Q: A cysteine sits in a strand at this site on bacterial benzoate-CoA ligase, near helices rich in phenylalanine. How does a 70-residue minibinder meet that surface?

The target sequence: MSIIGIARQFNAAAIFIDTHMEKGRQDRPAIVCGERTVSYGALYENVNRFGNVLRDRDVRMEERVAILLPDIPEFAFTFFGTIKIGAVAVPLNTLLGPEEYEYLLDDSRARLLVVHVSLLEAILEIRDRLKYLRHIVVCGGDGADYPRATE

The starting binder: RRRWTRKEFRLYAPVDDEDRDAPLRVLLAFAAAMAARNAGDPGVSISIYPVDDDDDELFVLVKTWYTRDR

Predicted complex (target, then binder):
Amino acid sequence: MSIIGIARQFNAAAIFIDTHMEKGRQDRPAIVCGERTVSYGALYENVNRFGNVLRDRDVRMEERVAILLPDIPEFAFTFFGTIKIGAVAVPLNTLLGPEEYEYLLDDSRARLLVVHVSLLEAILEIRDRLKYLRHIVVCGGDGADYPRATE
Amino acid sequence: RRRWTRKEFRLYAPVDDEDRDAPLRVLLAFAAAMAARNAGDPGVSISIYPVDDDDDELFVLVKTWYTRDR
Repeated sequence: MSIIGIARQFNAAAIFIDTHMEKGRQDRPAIVCGERTVSYGALYENVNRFGNVLRDRDVRMEERVAILLPDIPEFAFTFFGTIKIGAVAVPLNTLLGPEEYEYLLDDSRARLLVVHVSLLEAILEIRDRLKYLRHIVVCGGDGADYPRATE
Repeated sequence: RRRWTRKEFRLYAPVDDEDRDAPLRVLLAFAAAMAARNAGDPGVSISIYPVDDDDDELFVLVKTWYTRDR
């Protein structure tokens, strides 16, 4: 049965991922990003893992989870993981400055922020001024960065 | 000197006969999220395509181009 009965009514996307596992598609590619390929099995596992991380930090149904990640597979894990527990995903533009993040985090009243290590310093500059944010979860550091090649 | 660097992100969604709308809704929701985080970046395009000519699988494609530093 669904882990989140109420969320089934609001989480067609999360049920979609579960359905592919039930149909034996765990080995099919779900995400291809650069050299990384993520199977449906891996997507399912990581989505559930992030949902549990959120629950362990007392993120409840309908609360906001801000996501400040580049376009890497971890963005999908947190996006779908947030939705699967019935929370509200708030994706943030990665091209902003600290003052803009301060405004957006307070305006959204996000309870938790998932941030890539490459963007963490901008958040740390303003953390002491944030009114509602209680948790910061850092992604990356030993995984794929969001590379931009310039020459 | 090349002025364009291309990065691609794909999310695939198989389409089942019993619910052909669900995969499209998932890809549209994900595309909207990717658009929000890339707002104001003219070097990003987001599209949804079938895999080959087969209607049994769709994917969202996020392409990012880097045109200039300044």

A: The binder's first strand pairs with the cysteine-bearing strand, and its helix lies against the phenylalanines. All the structures and binding effects discussed here are computed, not measured.

Q: What does tryptophan in place of the binder's Phe9 do?

A: Phe9 rests against the target's Ile31, Cys33, Asp71, Ile72 and Pro73. Predicted affinity falls with the mutation. Tryptophan reaches the same residues, but the binder's Leu11 loses the target's Phe80, so the larger ring may disturb neighbouring packing.

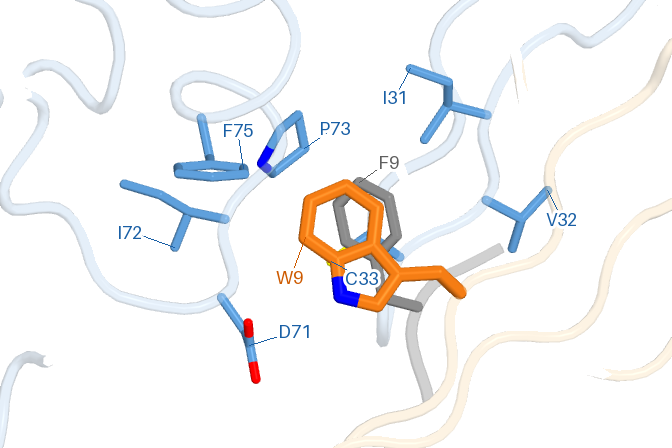
Tryptophan in place of Phe9 near the target's Ile31, Cys33 and Ile72, with the old side chain gray, the new one orange and target residues blue. Throughout, dashed lines are the polar contacts of just the one model drawn; the text follows the consensus of the predictions, so the two can differ.

Q: And leucine in place of Phe9, glutamine in place of Pro23 and alanine in place of Val26?

A: Besides the Phe9 contacts, Pro23 grazes the target's Phe16, and Val26 meets its Phe16 and Phe80. This mutant ranks higher and becomes the current lead. Leu9 keeps Ile31, Cys33 and Ile72, while Ala26 keeps Phe16. Gln23 lies against Phe16 and hydrogen-bonds to the target's His20, which proline's side chain cannot do. That bond may help, but the mutations arrive together.

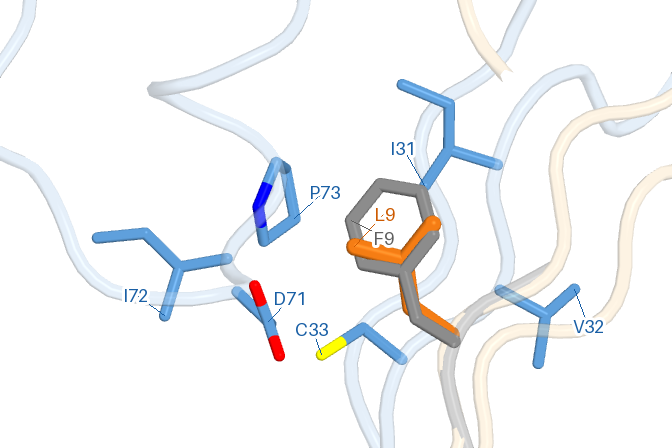
Leucine in place of Phe9, beside the target's Ile31, Cys33 and Ile72.

Q: What about aspartate in place of Ala22?

A: The binder's Ala22 touches the target's Ala12 and Ile15. The mutant scores below the current lead. Asp22 retains only Ile15, and the binder's Asp19 loses its hydrogen bond to the target's Thr19. A charge probably suits this nonpolar spot poorly.

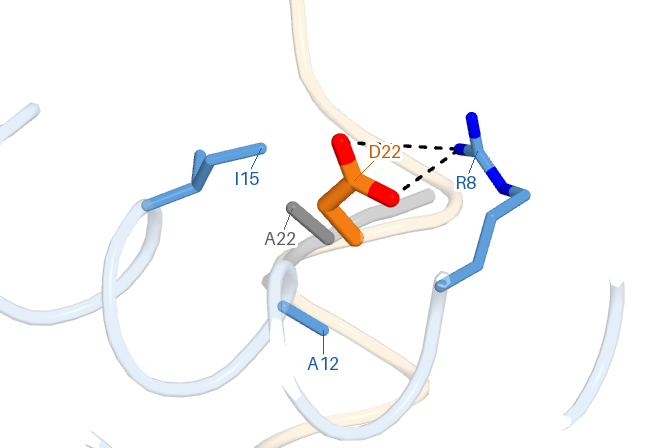
Aspartate in place of Ala22, near the target's Arg8, Ala12 and Ile15.

Q: Take isoleucine in place of Lys7, aspartate in place of Glu8 and asparagine in place of Phe30.

A: Lys7 hydrogen-bonds to the backbone of the target's Asp71, Glu8 skims its strand around Cys33, and Phe30 nestles among its Phe75, Ala76, Phe79 and Phe80. Predicted affinity falls sharply, and the binder cannot be placed reliably. Swapping a ring for a small polar group in that hydrophobic patch is a likely cause, though it is not isolated.

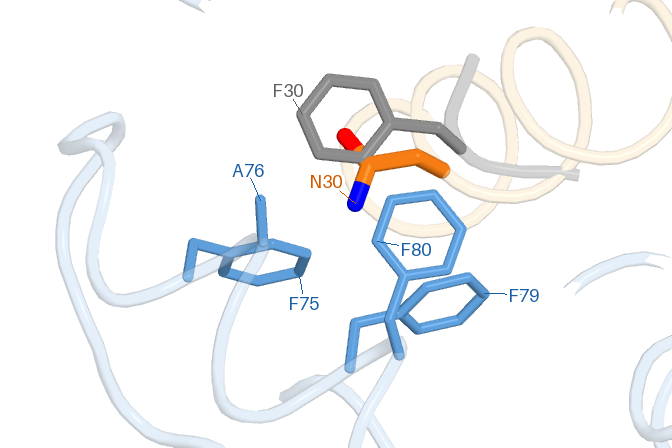
Asparagine in place of Phe30, with the target's Phe75, Ala76, Phe79 and Phe80.

Q: What happens with valine back in place of Ala26?

A: The binder's Ala26 touches the target's Phe16. The reversal is inferior by the score. Valine adds the target's Ala12 and Phe80, but the binder's Arg25 loses Ala12 and its Leu9 loses Ile31. Alanine thus helps in this background, perhaps by letting the helix settle better.

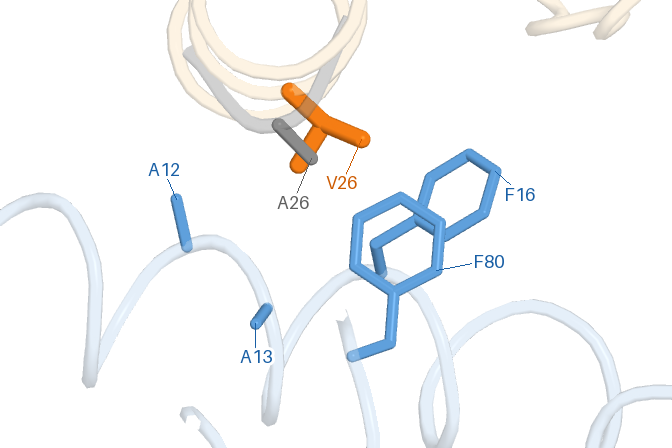
Valine in place of Ala26, near the target's Ala12, Phe16 and Phe80.

Q: How does arginine in place of Tyr12 fare?

A: The binder's Tyr12 lies over the target's Ala30 and Val32, with backbone hydrogen bonds to Ala30 and Tyr40. Predicted affinity rises, making this the current lead. Arg12 preserves those bonds, leans on the target's Pro29 and hydrogen-bonds to its backbone. A long side chain with a hydrogen-bond donor at its tip plausibly extends the grip along the strand.

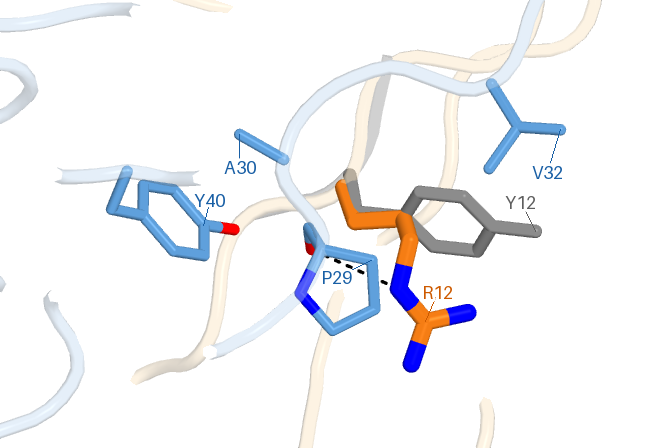
Arginine in place of Tyr12, with the target's Pro29, Ala30, Val32 and Tyr40.

Q: And isoleucine in place of Pro14, with valine in place of Ala29?

A: Pro14 sits against the target's His20, Arg25 and Tyr40, and Ala29 against its Phe79. The pair scores above the current lead and replaces it. Ile14 adds contact with the target's Arg28 and backbone hydrogen bonds to His20 and Tyr40; unlike proline, it has a backbone NH to donate. Val29 spans the target's Ala12 and Phe79. Either mutation could explain the gain.

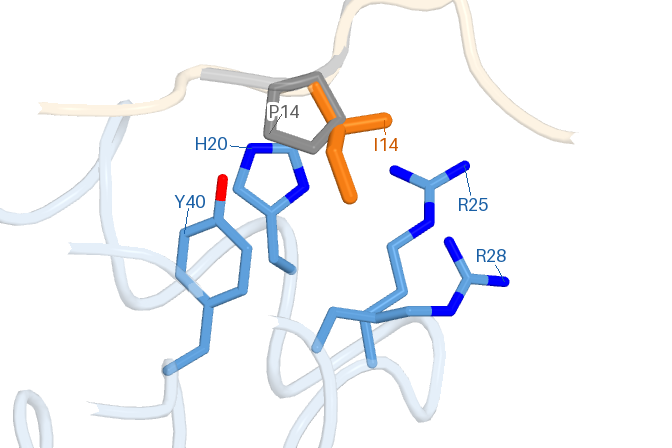
Isoleucine in place of Pro14, among the target's His20, Arg25, Arg28 and Tyr40.

Q: What of glutamate in place of Arg10, with glutamine in place of Ala36?

A: Arg10 touches the target's Val32 and pairs with its backbone, while Ala36 has no lasting target contact. The mutant ranks lower. Glu10 keeps the Val32 contacts and Gln36 hydrogen-bonds to the backbone of the target's Pro91, but the binder's Arg12 loses its bond to Pro29. This mutant cannot tell us which mutation is responsible.

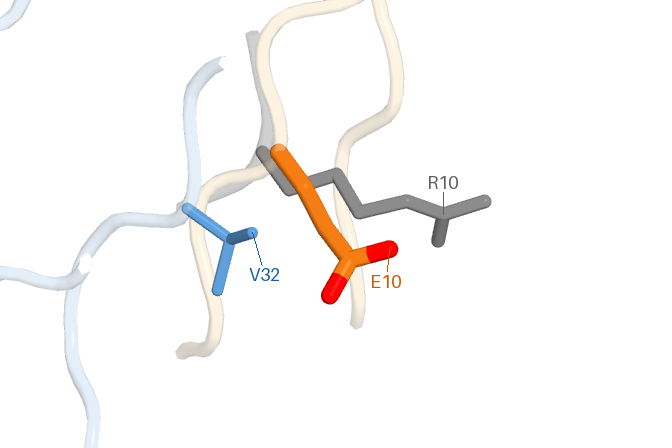
Glutamate in place of Arg10, beside the target's Val32, in the mutant that also carries Gln36.

Q: And glutamate in place of Arg10 alone?

A: Starting from that same arginine on the target's Val32, predicted affinity is much lower. Glu10 still holds Val32, so its own contacts do not explain the drop. The binder's Arg12 leaves the target's Pro29 and its Trp65 leaves Asp71, hinting that the charge reversal shifts the fit. Gln36 may have softened the previous loss.

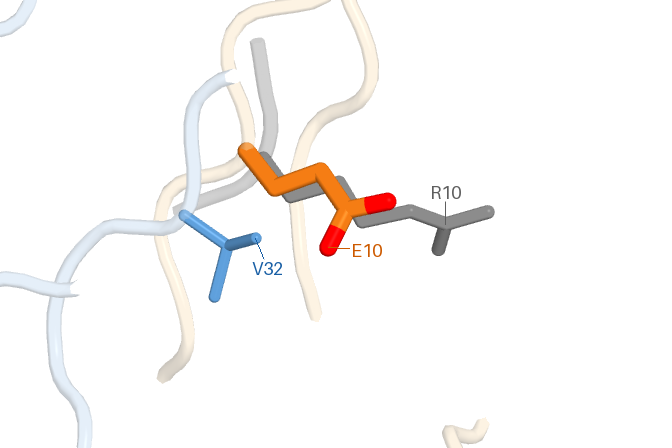
Glutamate in place of Arg10 as a single mutation, beside the target's Val32.

Q: Suppose glutamate in place of Arg10 comes with valine in place of Trp65.

A: Arg10 meets the target's Val32, and Trp65 rests on its Asp71. This combination ranks far lower than the current lead. Glu10 keeps only the backbone pairing, and Val65 makes no steady target contact. Since Glu10 is costly alone, the valine's share is unclear.

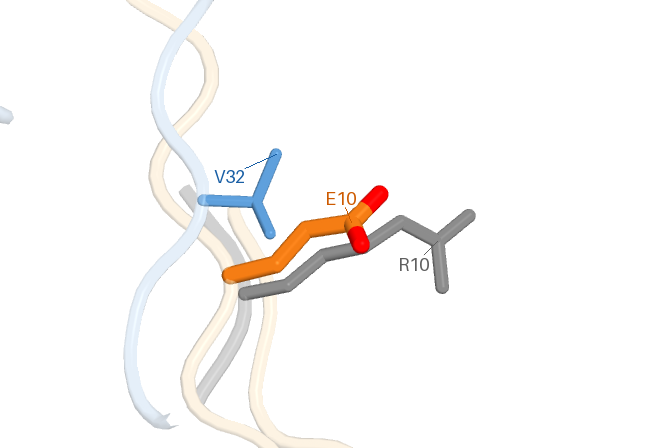
Glutamate in place of Arg10, beside the target's Val32, in the mutant that also carries Val65.

Q: What about asparagine in place of Asp41 and arginine in place of Trp65?

A: Asp41 hydrogen-bonds to the target's Asn93, and Trp65 covers its Asp71. Predicted affinity falls steeply. Asn41 trades that bond for contact with the target's Leu95, and Arg65 forms no stable interaction with Asp71 despite the opposite charge. Either loss could matter.

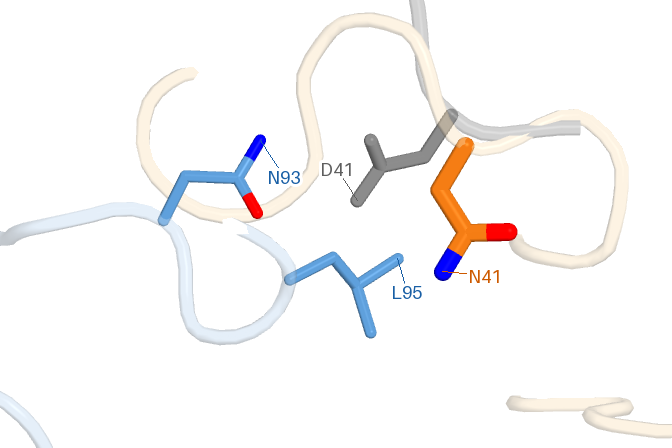
Asparagine in place of Asp41, near the target's Asn93 and Leu95.

Q: How about tyrosine in place of Phe30?

A: The binder's Phe30 occupies the patch formed by the target's Phe75, Ala76, Phe79 and Phe80. Tyrosine is inferior by the score. It has the same neighbours, but the binder's Arg37 loses its hydrogen bond to the backbone of the target's Leu69. The hydroxyl is probably awkward to accommodate in such nonpolar surroundings.

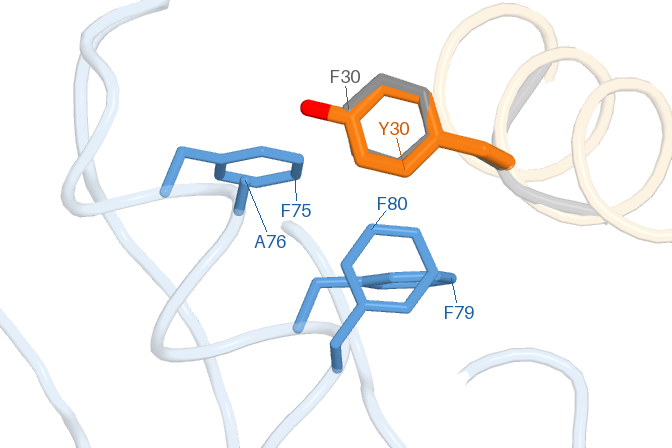
Tyrosine in place of Phe30, among the target's Phe75, Ala76, Phe79 and Phe80.

Q: Consider methionine in place of Arg12, aspartate in place of Ala22 and alanine in place of Met34.

A: Arg12 grips the target's Pro29 and Ala30, Ala22 touches its Ile15, and Met34 meets its Phe75. The mutant scores far below the current lead. Met12 keeps the strand pairing but lacks the hydrogen bond to Pro29, Ala34 no longer reaches Phe75, and the binder's Ile14 loses its backbone bonds. Asp22, unfavorable earlier, gains a salt bridge to the target's Arg8, which evidently cannot offset the combined cost.

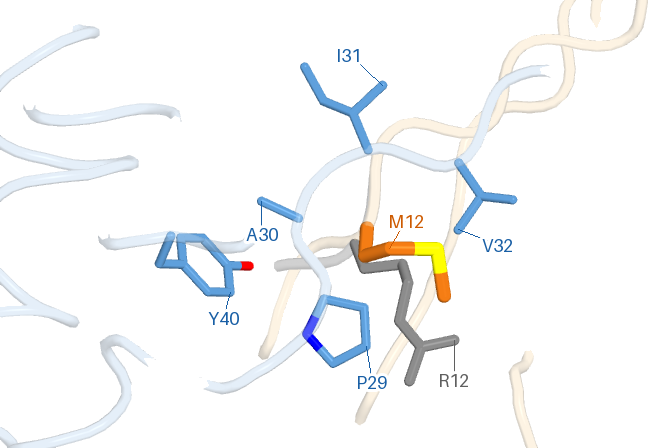
Methionine in place of Arg12, with the target's Pro29, Ala30 and Tyr40.

Q: What does threonine in place of Glu8 do?

A: The binder's Glu8 only brushes the target's Val32, Cys33 and Gly34. Predicted affinity is far lower with threonine. Thr8 hydrogen-bonds to the Gly34 backbone, yet the binder's Arg10 loses side-chain contact with Val32, Leu11 leaves Phe80, and Arg12 loses its bond to Pro29. The strand may shift, though the contacts do not fully explain so large a drop.

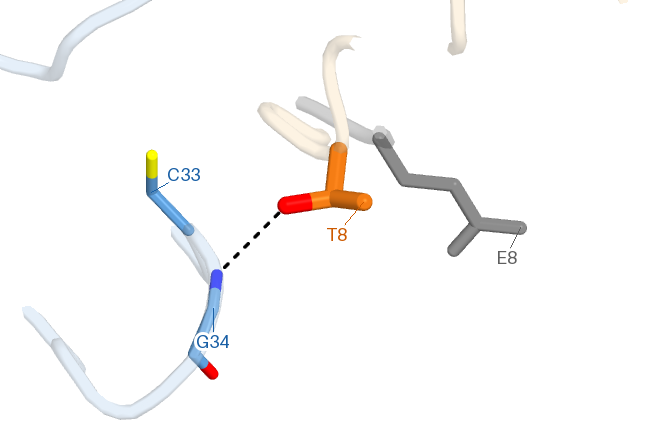
Threonine in place of Glu8, near the target's Cys33 and Gly34.

Q: And histidine in place of Leu9, with threonine in place of the binder's Arg25?

A: Leu9 touches the target's Cys33 and Asp71, and Arg25 lies against its Phe10. The mutant ranks much lower, with no trustworthy bound arrangement. Histidine brings polarity to a largely nonpolar spot, and threonine is shorter and less suited to a helix, but their effects cannot be separated.

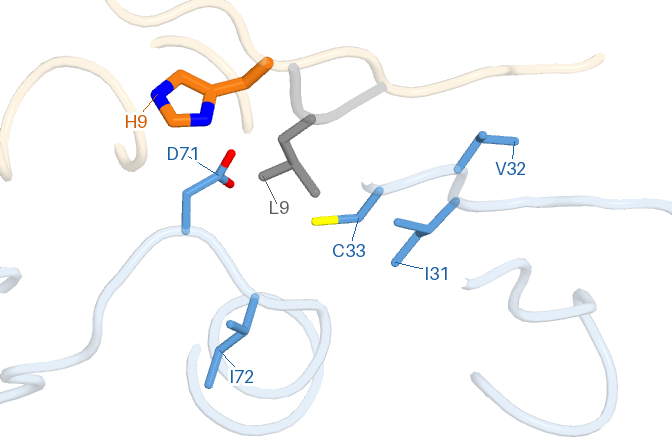
Histidine in place of Leu9, near the target's Ile31, Cys33, Asp71 and Ile72.

Q: What about glutamate in place of Asp19 and asparagine in place of Asp21?

A: Asp19 forms a salt bridge with the target's Lys23, while Asp21 has no consistent target contact. Predicted affinity falls heavily, and the binder's placement becomes uncertain. No dependable contacts explain it, although aspartates near the start of a helix often stabilize it, so the binder's own shape may suffer.

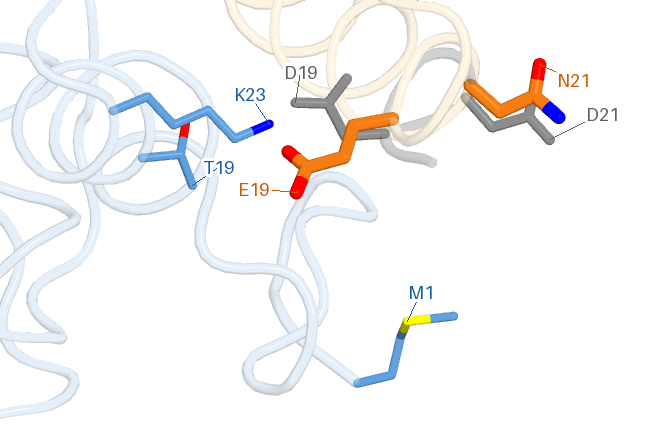
Glutamate in place of Asp19 and asparagine in place of Asp21, with the target's Met1, Thr19 and Lys23.

Q: Which design comes out best overall?

A: The one carrying Leu9, Arg12, Ile14, Gln23, Ala26 and Val29. It ranks far higher than the start, and its interface is predicted with confidence.

Its sequence: RRRWTRKELRLRAIVDDEDRDAQLRALLVFAAAMAARNAGDPGVSISIYPVDDDDDELFVLVKTWYTRDR

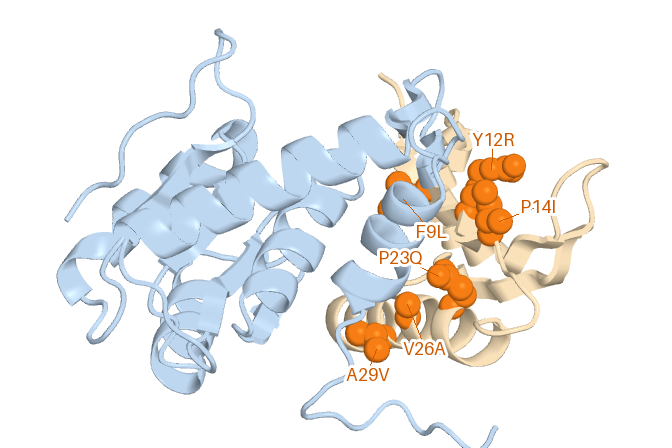
The final complex, with the target pale blue, the binder pale orange and side chains that differ from the start as orange spheres.

Q: So what does this target want from a binder?

A: The predictions favor a strand paired with the target's Ala30 and Val32, with arginines at binder positions 10 and 12 and glutamate retained at 8. Leucines at 9 and 11 supply nonpolar contact, and Ile14 offers backbone bonds to the target's His20 and Tyr40.

On the binder's helix, they favor phenylalanine at 30 in the aromatic patch and small alanines at 22 and 26. Gln23 and Val29 belong to the best design, though, like Leu9 and Ile14, neither is tested alone. Around the rim, that design keeps Asp19 by the target's Lys23, Arg37 and Trp65 by its Asp71, and Asp41 by its Asn93.

The predictions argue against extra bulk at binder positions 9 and 26, negative charge at 10 and 22, and polar groups at 30. A new hydrogen bond is no assurance of higher predicted affinity when established contacts are lost with it.